# Designing a nanobody against UPF0102 protein CODIS_00140

The target is UPF0102 protein CODIS_00140, from Gammaproteobacteria.

Target sequence: MIAKHLEYGQQAEQQALDFLQSRGLRLQERNFRCKTGEIDLVMRDAGTLVFVEVRFRQSNDFGRALETVTASKQRKLLATANRYIQMKRIDSACRFDIVALNGSGSTPMEWIKNAIQIAW

Starting nanobody, numbered sequentially along the chain: QVQLQESGGGLVQTGGSLRLSCKASGRTSDIIITAWSRQAPGKQREFVASIILPLNQTYYSGSVKGRFTVSRDNAKETVYLQMNDLKPEDSAVYYCAAGSVDEDDESLQDSEYWGRGTQVTVSS

Predicted starting complex, target first:
Amino acid sequence: MIAKHLEYGQQAEQQALDFLQSRGLRLQERNFRCKTGEIDLVMRDAGTLVFVEVRFRQSNDFGRALETVTASKQRKLLATANRYIQMKRIDSACRFDIVALNGSGSTPMEWIKNAIQIAW
Amino acid sequence: QVQLQESGGGLVQTGGSLRLSCKASGRTSDIIITAWSRQAPGKQREFVASIILPLNQTYYSGSVKGRFTVSRDNAKETVYLQMNDLKPEDSAVYYCAAGSVDEDDESLQDSEYWGRGTQVTVSS
């Protein structure tokens, strides 16, 4: 897959959604926005609400996908998810996942459950 | 704008328990995550546990999962770390940290605050 010539933002999000649905997750909402940012996908994995950040890696930055999410970005993602939880009155378990699409690997997609860890 | 103060550290024997407290003061309504980290002499600081608003979702490092519990008392603006079945390798200075995002329309500044740390020493 050659990431440069694709409209990979929208295509990557749709590929991630299709993949997660094939794994049994159910879509709740796409592209939730508030002042602090945007959540790409909000899904349900049985009773658990799953906030999904979709990332596209254009090249093989070995092991870099999680390290490129700065503490600042993580905090803004958390604030955005917190707003969603408040607005929708969620009282179920929640988690944050990353789906990374690789533009050049034999494994086109990597799903990392519980991926938010603030490096402190 | 946020100050964090840890307490509850001390000397405890292997197998014992301690409860650390992290009291937040100042503009605490902007805090979205509170975390515990620790640093032993000669080692890098490492993540221990965190708790995320508003549902108090919790996360633990593998080395403490099942032994440590993080919790929050919103009325007291305090986050706790209950440490059970302590081992000598748990000896470290434990730090409380908080992440905030100012949701003011004029600023979406995010900030990171750290306490001064509290010493935990587990004797064999």

All structures and binding effects here are computed, not measured.

## CDR3 and CDR1

Do the binder changes G99E and V101Y improve predicted binding? No, they make it far worse. In CDR3, G99 only grazes the target's R75 and W120, while V101 rests against R75, K76 and A79. The mutant cannot be placed reliably on the target. Both replacements are bigger, so crowding is plausible.

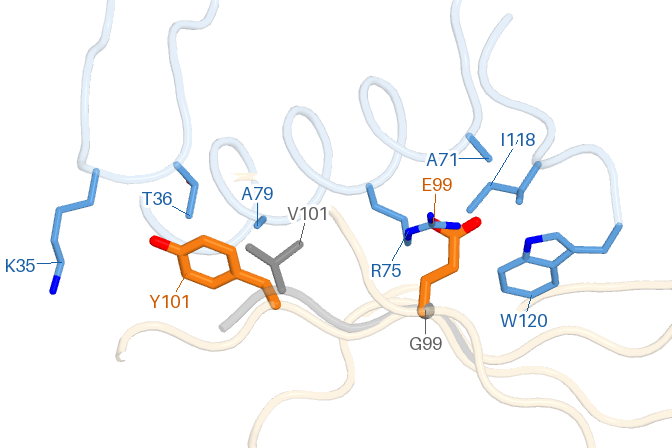
G99E and V101Y overlaid on the earlier pose near target R75, A79 and W120, with old side chains gray, new ones orange and target residues blue. Dashes in these pictures mark polar contacts in a single prediction; the discussion ignores those that don't recur across predictions.

Do I33V and A35D hurt or help? They hurt predicted binding badly. Both CDR1 residues originally touch the target's W120, and I33 also reaches I118. No dependable pose remains, perhaps because a shorter side chain and a charge suit this hydrophobic patch poorly.

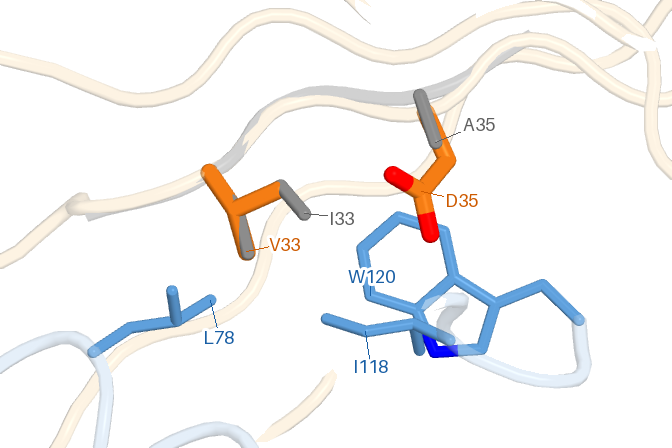
I33V and A35D overlaid on the earlier pose near target L78, I118 and W120.

## Polar contacts in CDR2 and CDR3

What would you expect from Q57D with E112F? Expect much weaker binding. Q57 in CDR2 hydrogen-bonds to the backbone of the target's C94. E112 in CDR3 forms a salt bridge with the target's R75 and a hydrogen bond with W120, neither of which a phenylalanine side chain can make. The mutant's position is uncertain, and either change could be responsible.

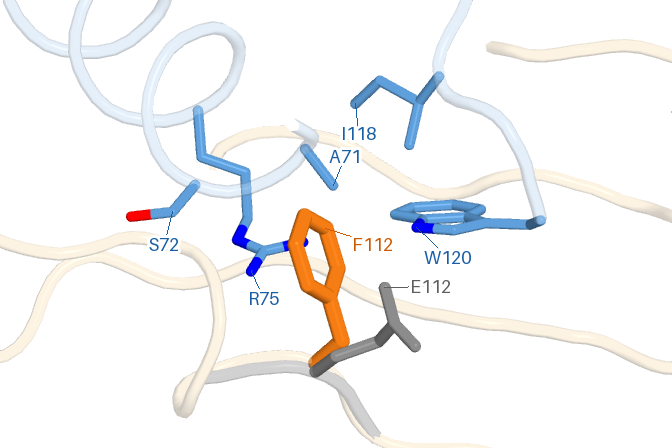
E112F overlaid on the earlier pose near target R75 and W120.

Is the D110P mutant worse than the best design so far, still the starting nanobody? Yes, it is predicted to be far worse, with no convincing pose. D110 in CDR3 hydrogen-bonds to the target's S72 and pairs with the charge of R75. Proline can do neither, which may matter in this design.

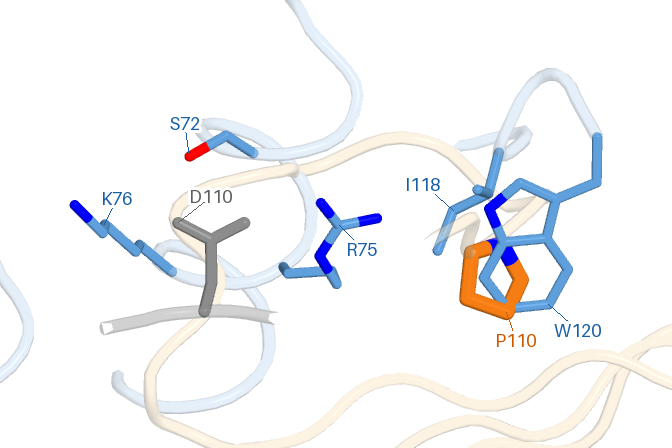
D110P overlaid on the earlier pose near target S72 and R75.

## The target's helix and neighboring strand

Do I32L and T34M improve predicted binding? Yes, greatly, and both are kept. In CDR1, I32 lies against the target's helix at L78 and A79, and leucine extends this to R75. T34 only brushes the target's W120, and methionine makes no lasting contact. Any benefit from M34 is presumably indirect, perhaps through loop shape, but the two effects cannot be separated here.

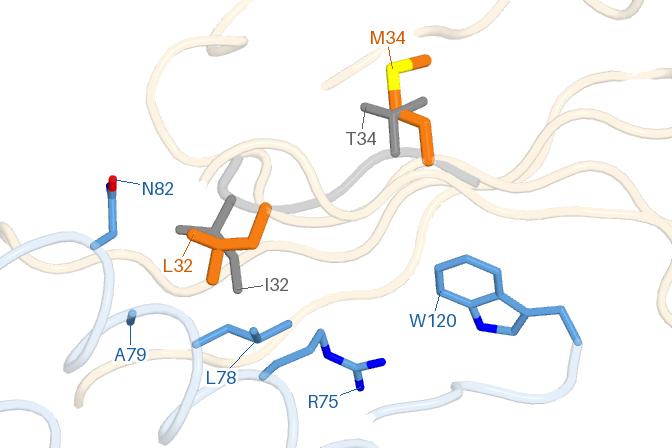
I32L and T34M with target R75, L78, A79 and W120.

Do L32I and Y59D hurt or help? They help predicted binding, and both carry forward. The restored I32 touches the same target residues as leucine, so reaching R75 does not require leucine. Y59 in CDR2 hydrogen-bonds to the backbone of the target's N114 and I116 and leans on I116 and Q117, while aspartate has no steady partner.

Elsewhere, the binder's F47 gains the target's W120, and its Q57 switches its hydrogen bond from N114 to the I116 backbone. The binder's I52 and L55 lose the target's I116 and F51, respectively. The binder may be settling differently, though the contacts offer no clear reason for the gain.

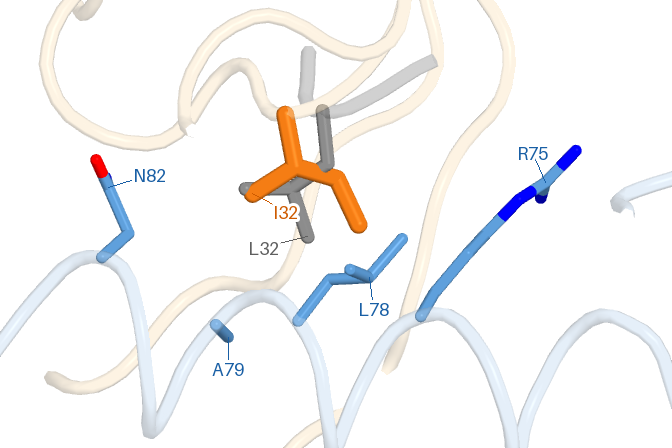
L32I with target R75, L78, A79 and N82.

What would you expect from L55W with E112Y? Expect much weaker binding. L55 in CDR2 sits against the target's L78 and the strand residues C94, R95 and F96. Tryptophan keeps these, adds F51, A81 and I85, and hydrogen-bonds to the C94 backbone. Binder position 112 touches the target's W120 before and after. These contacts don't explain the loss, and a broader footprint is evidently no guarantee of a better prediction.

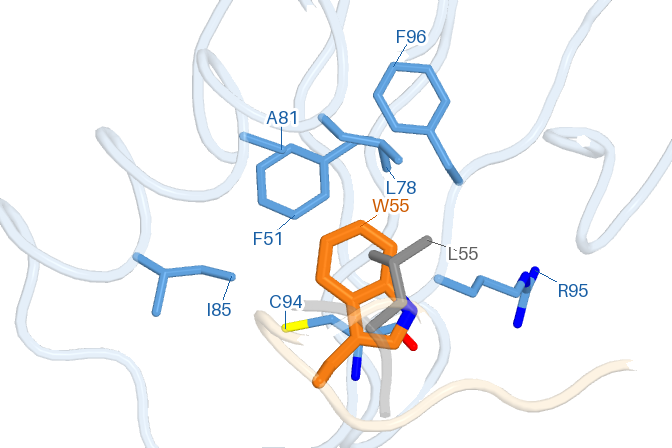
L55W with target F51, L78, I85, C94 and F96.

## Around the target's R75 and N82

Is the G99R mutant worse than the best design so far? No, the two are predicted to be comparable, and glycine stays. Arginine turns a glancing contact with the target's R75 and W120 into real packing, and the binder's I31 gains a backbone hydrogen bond to the target's N82. However, the new positive charge lies close to R75, and repulsion may cancel those gains. This position can evidently hold a large side chain.

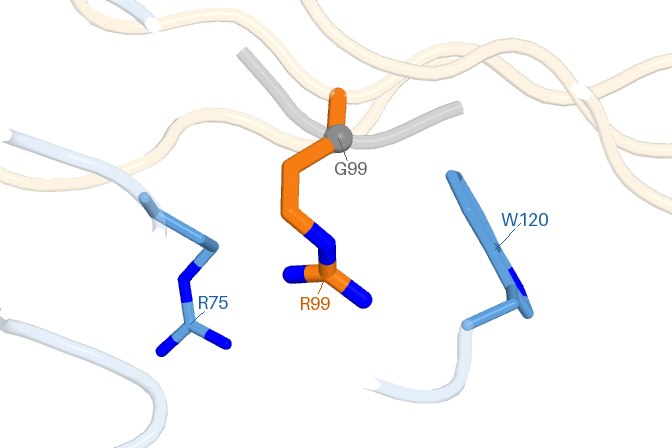
G99R with target R75 and W120.

Do I32L and V101D improve predicted binding? No, they make it far worse, leaving no trustworthy pose. Both original residues rest on the target's R75 and A79, and I32 also touches L78. Leucine has been accommodated before, so suspicion falls on aspartate. Despite the nearby positive charge, position 101 may need a compact nonpolar side chain.

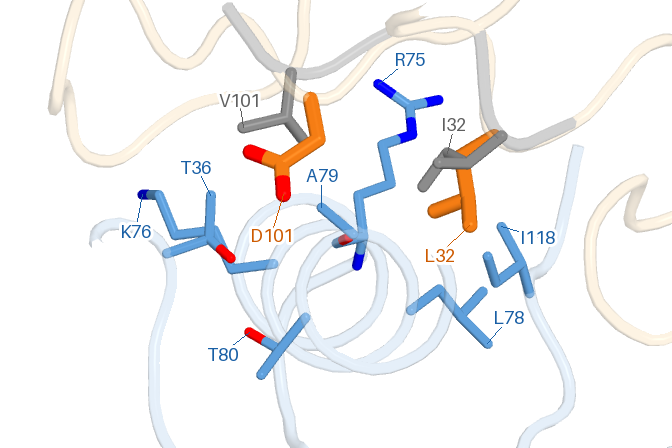
I32L and V101D overlaid on the earlier pose near target R75, L78 and A79.

Do I32Q and P54D hurt or help? They hurt predicted binding severely, and the complex is no longer modelled with confidence. I32 covers the target's R75, L78 and A79, while P54 in CDR2 sits against N82. Polar replacements probably weaken this packing along the helix, though neither is tested alone.

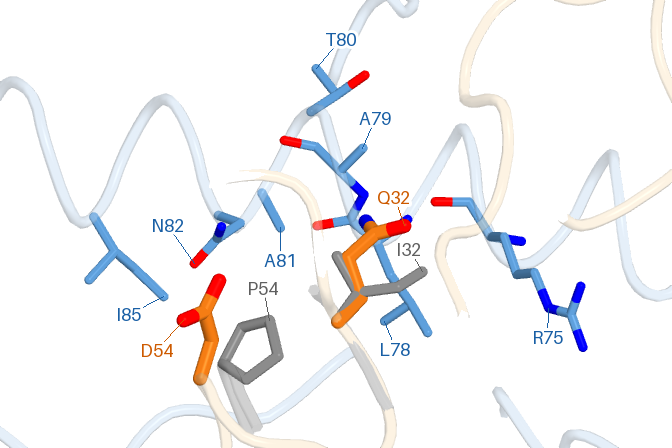
I32Q and P54D overlaid on the earlier pose near target L78, A79 and N82.

What would you expect from A35R with P54K? Expect much weaker binding. A35 touches the target's W120 and P54 its N82, and the mutant finds no reliable placement. Long, charged side chains may fit poorly where these small nonpolar ones sit.

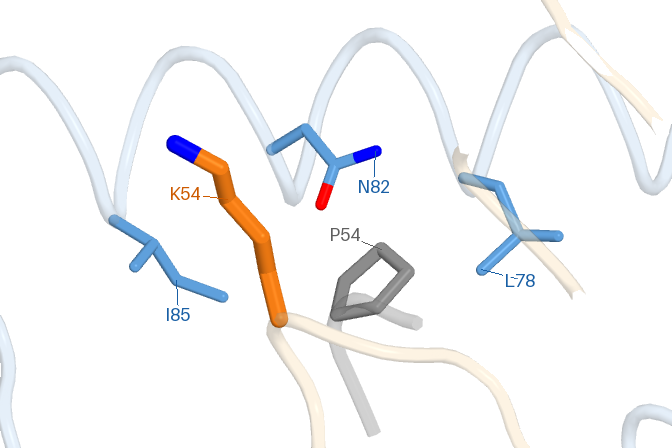
P54K with target L78, N82 and I85.

Is D110P worse than the best design so far, now that this carries M34 and D59? No, it is predicted to be better, and it is kept. Here D110 has its salt bridge with the target's R75 but no hydrogen bond to S72, and proline lies against R75 instead. With less to lose than in the starting design, packing or a stiffer loop may tip the balance. The same change can have opposite effects in different backgrounds.

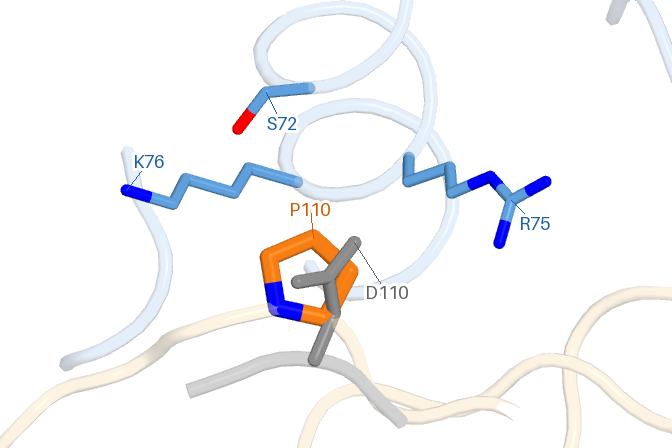
D110P with target S72, R75 and K76.

## Contacts across the three loops

Do I31V and I52V improve predicted binding? No, they make it far worse. Position 31 in CDR1 goes from skimming the target's N82 to forming a backbone hydrogen bond with it. Position 52 in CDR2 still touches the target's L78 and I118, and the binder's W114 gains W120. These contacts don't account for the drop, although valine may fill the space less snugly.

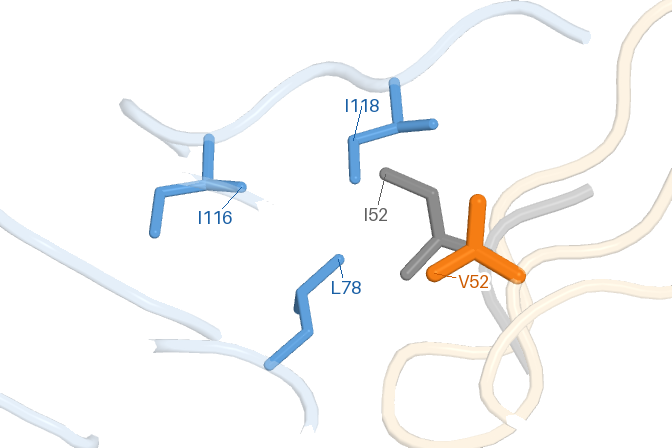
I52V with target L78, I116 and I118.

Do S29V and L108V hurt or help? They hurt predicted binding. The backbone of S29 in CDR1 hydrogen-bonds to the target's N82 and Q86, and valine keeps only N82. L108 in CDR3 rests on the target's K35, whereas valine merely grazes R75. Either loss could matter, and a new contact between the binder's W114 and the target's W120 apparently does not compensate.

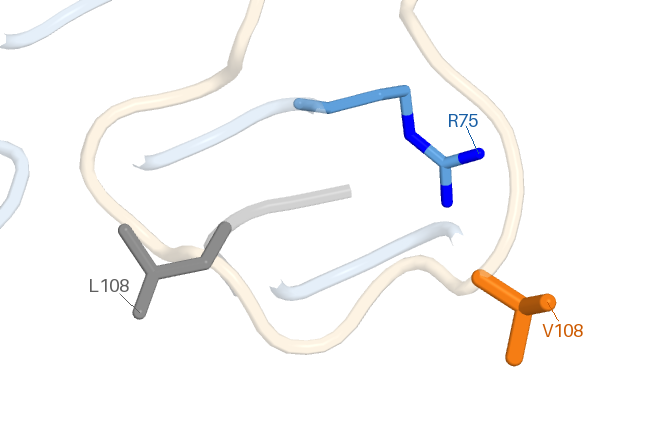
L108V near target R75, with the earlier binder overlaid on the new pose.

What would you expect from P54S alone? Expect weaker binding. Proline sits firmly against the target's N82, while serine only brushes L78, N82, I85 and C94, though the binder's W114 again gains W120. Proline's ring probably supplies both packing and loop shape, consistent with the losses in the pairs containing aspartate or lysine here.

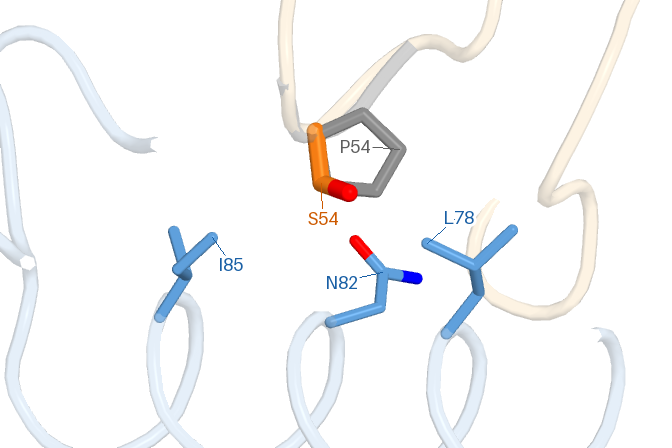
P54S with target L78, N82 and I85.

## What this target wants

The best design overall carries T34M, Y59D and D110P. It has a confidently modelled interface and is predicted to bind far better than the starting nanobody.

Final sequence: QVQLQESGGGLVQTGGSLRLSCKASGRTSDIIIMAWSRQAPGKQREFVASIILPLNQTDYSGSVKGRFTVSRDNAKETVYLQMNDLKPEDSAVYYCAAGSVDEDDESLQPSEYWGRGTQVTVSS

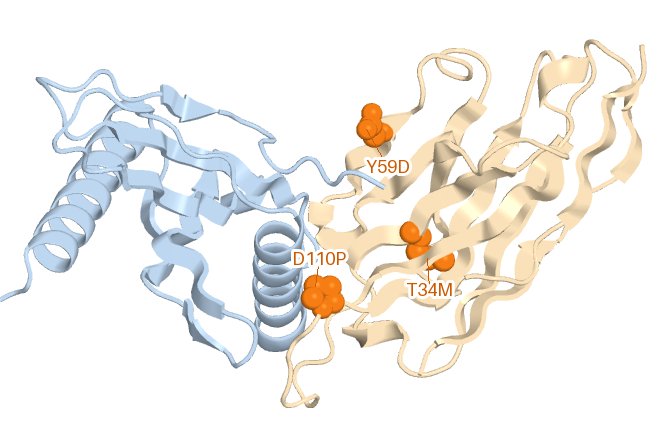
The final complex, with the target pale blue, the binder pale orange and side chains that differ from the start as orange spheres.

The predictions favor nonpolar coverage of two neighboring surfaces. Along the target's helix from R75 to N82, that means isoleucine or leucine at binder position 32, valine at 101, proline at 54 and, once M34 and D59 are present, proline at 110. Around the target's I118 and W120, it means I33, A35, F47, I52 and A97. The binder's L55 links the helix to the strand at C94 to F96, and its L108 covers the target's K35.

Polar contacts complete the modelled interface. The binder's E103 and E112 pair with the target's R83 and R75, its S29 backbone bonds to N82 and Q86, and its Q57 bonds to the I116 backbone.

The predictions disfavor mutants with charges at binder positions 35, 54 or 101, aromatics at 112, or shorter side chains at 33, 52 or 108. Those warnings come from paired changes, so individual blame remains uncertain. Extra contacts alone are a poor guide, and a change is best judged in the design that will carry it.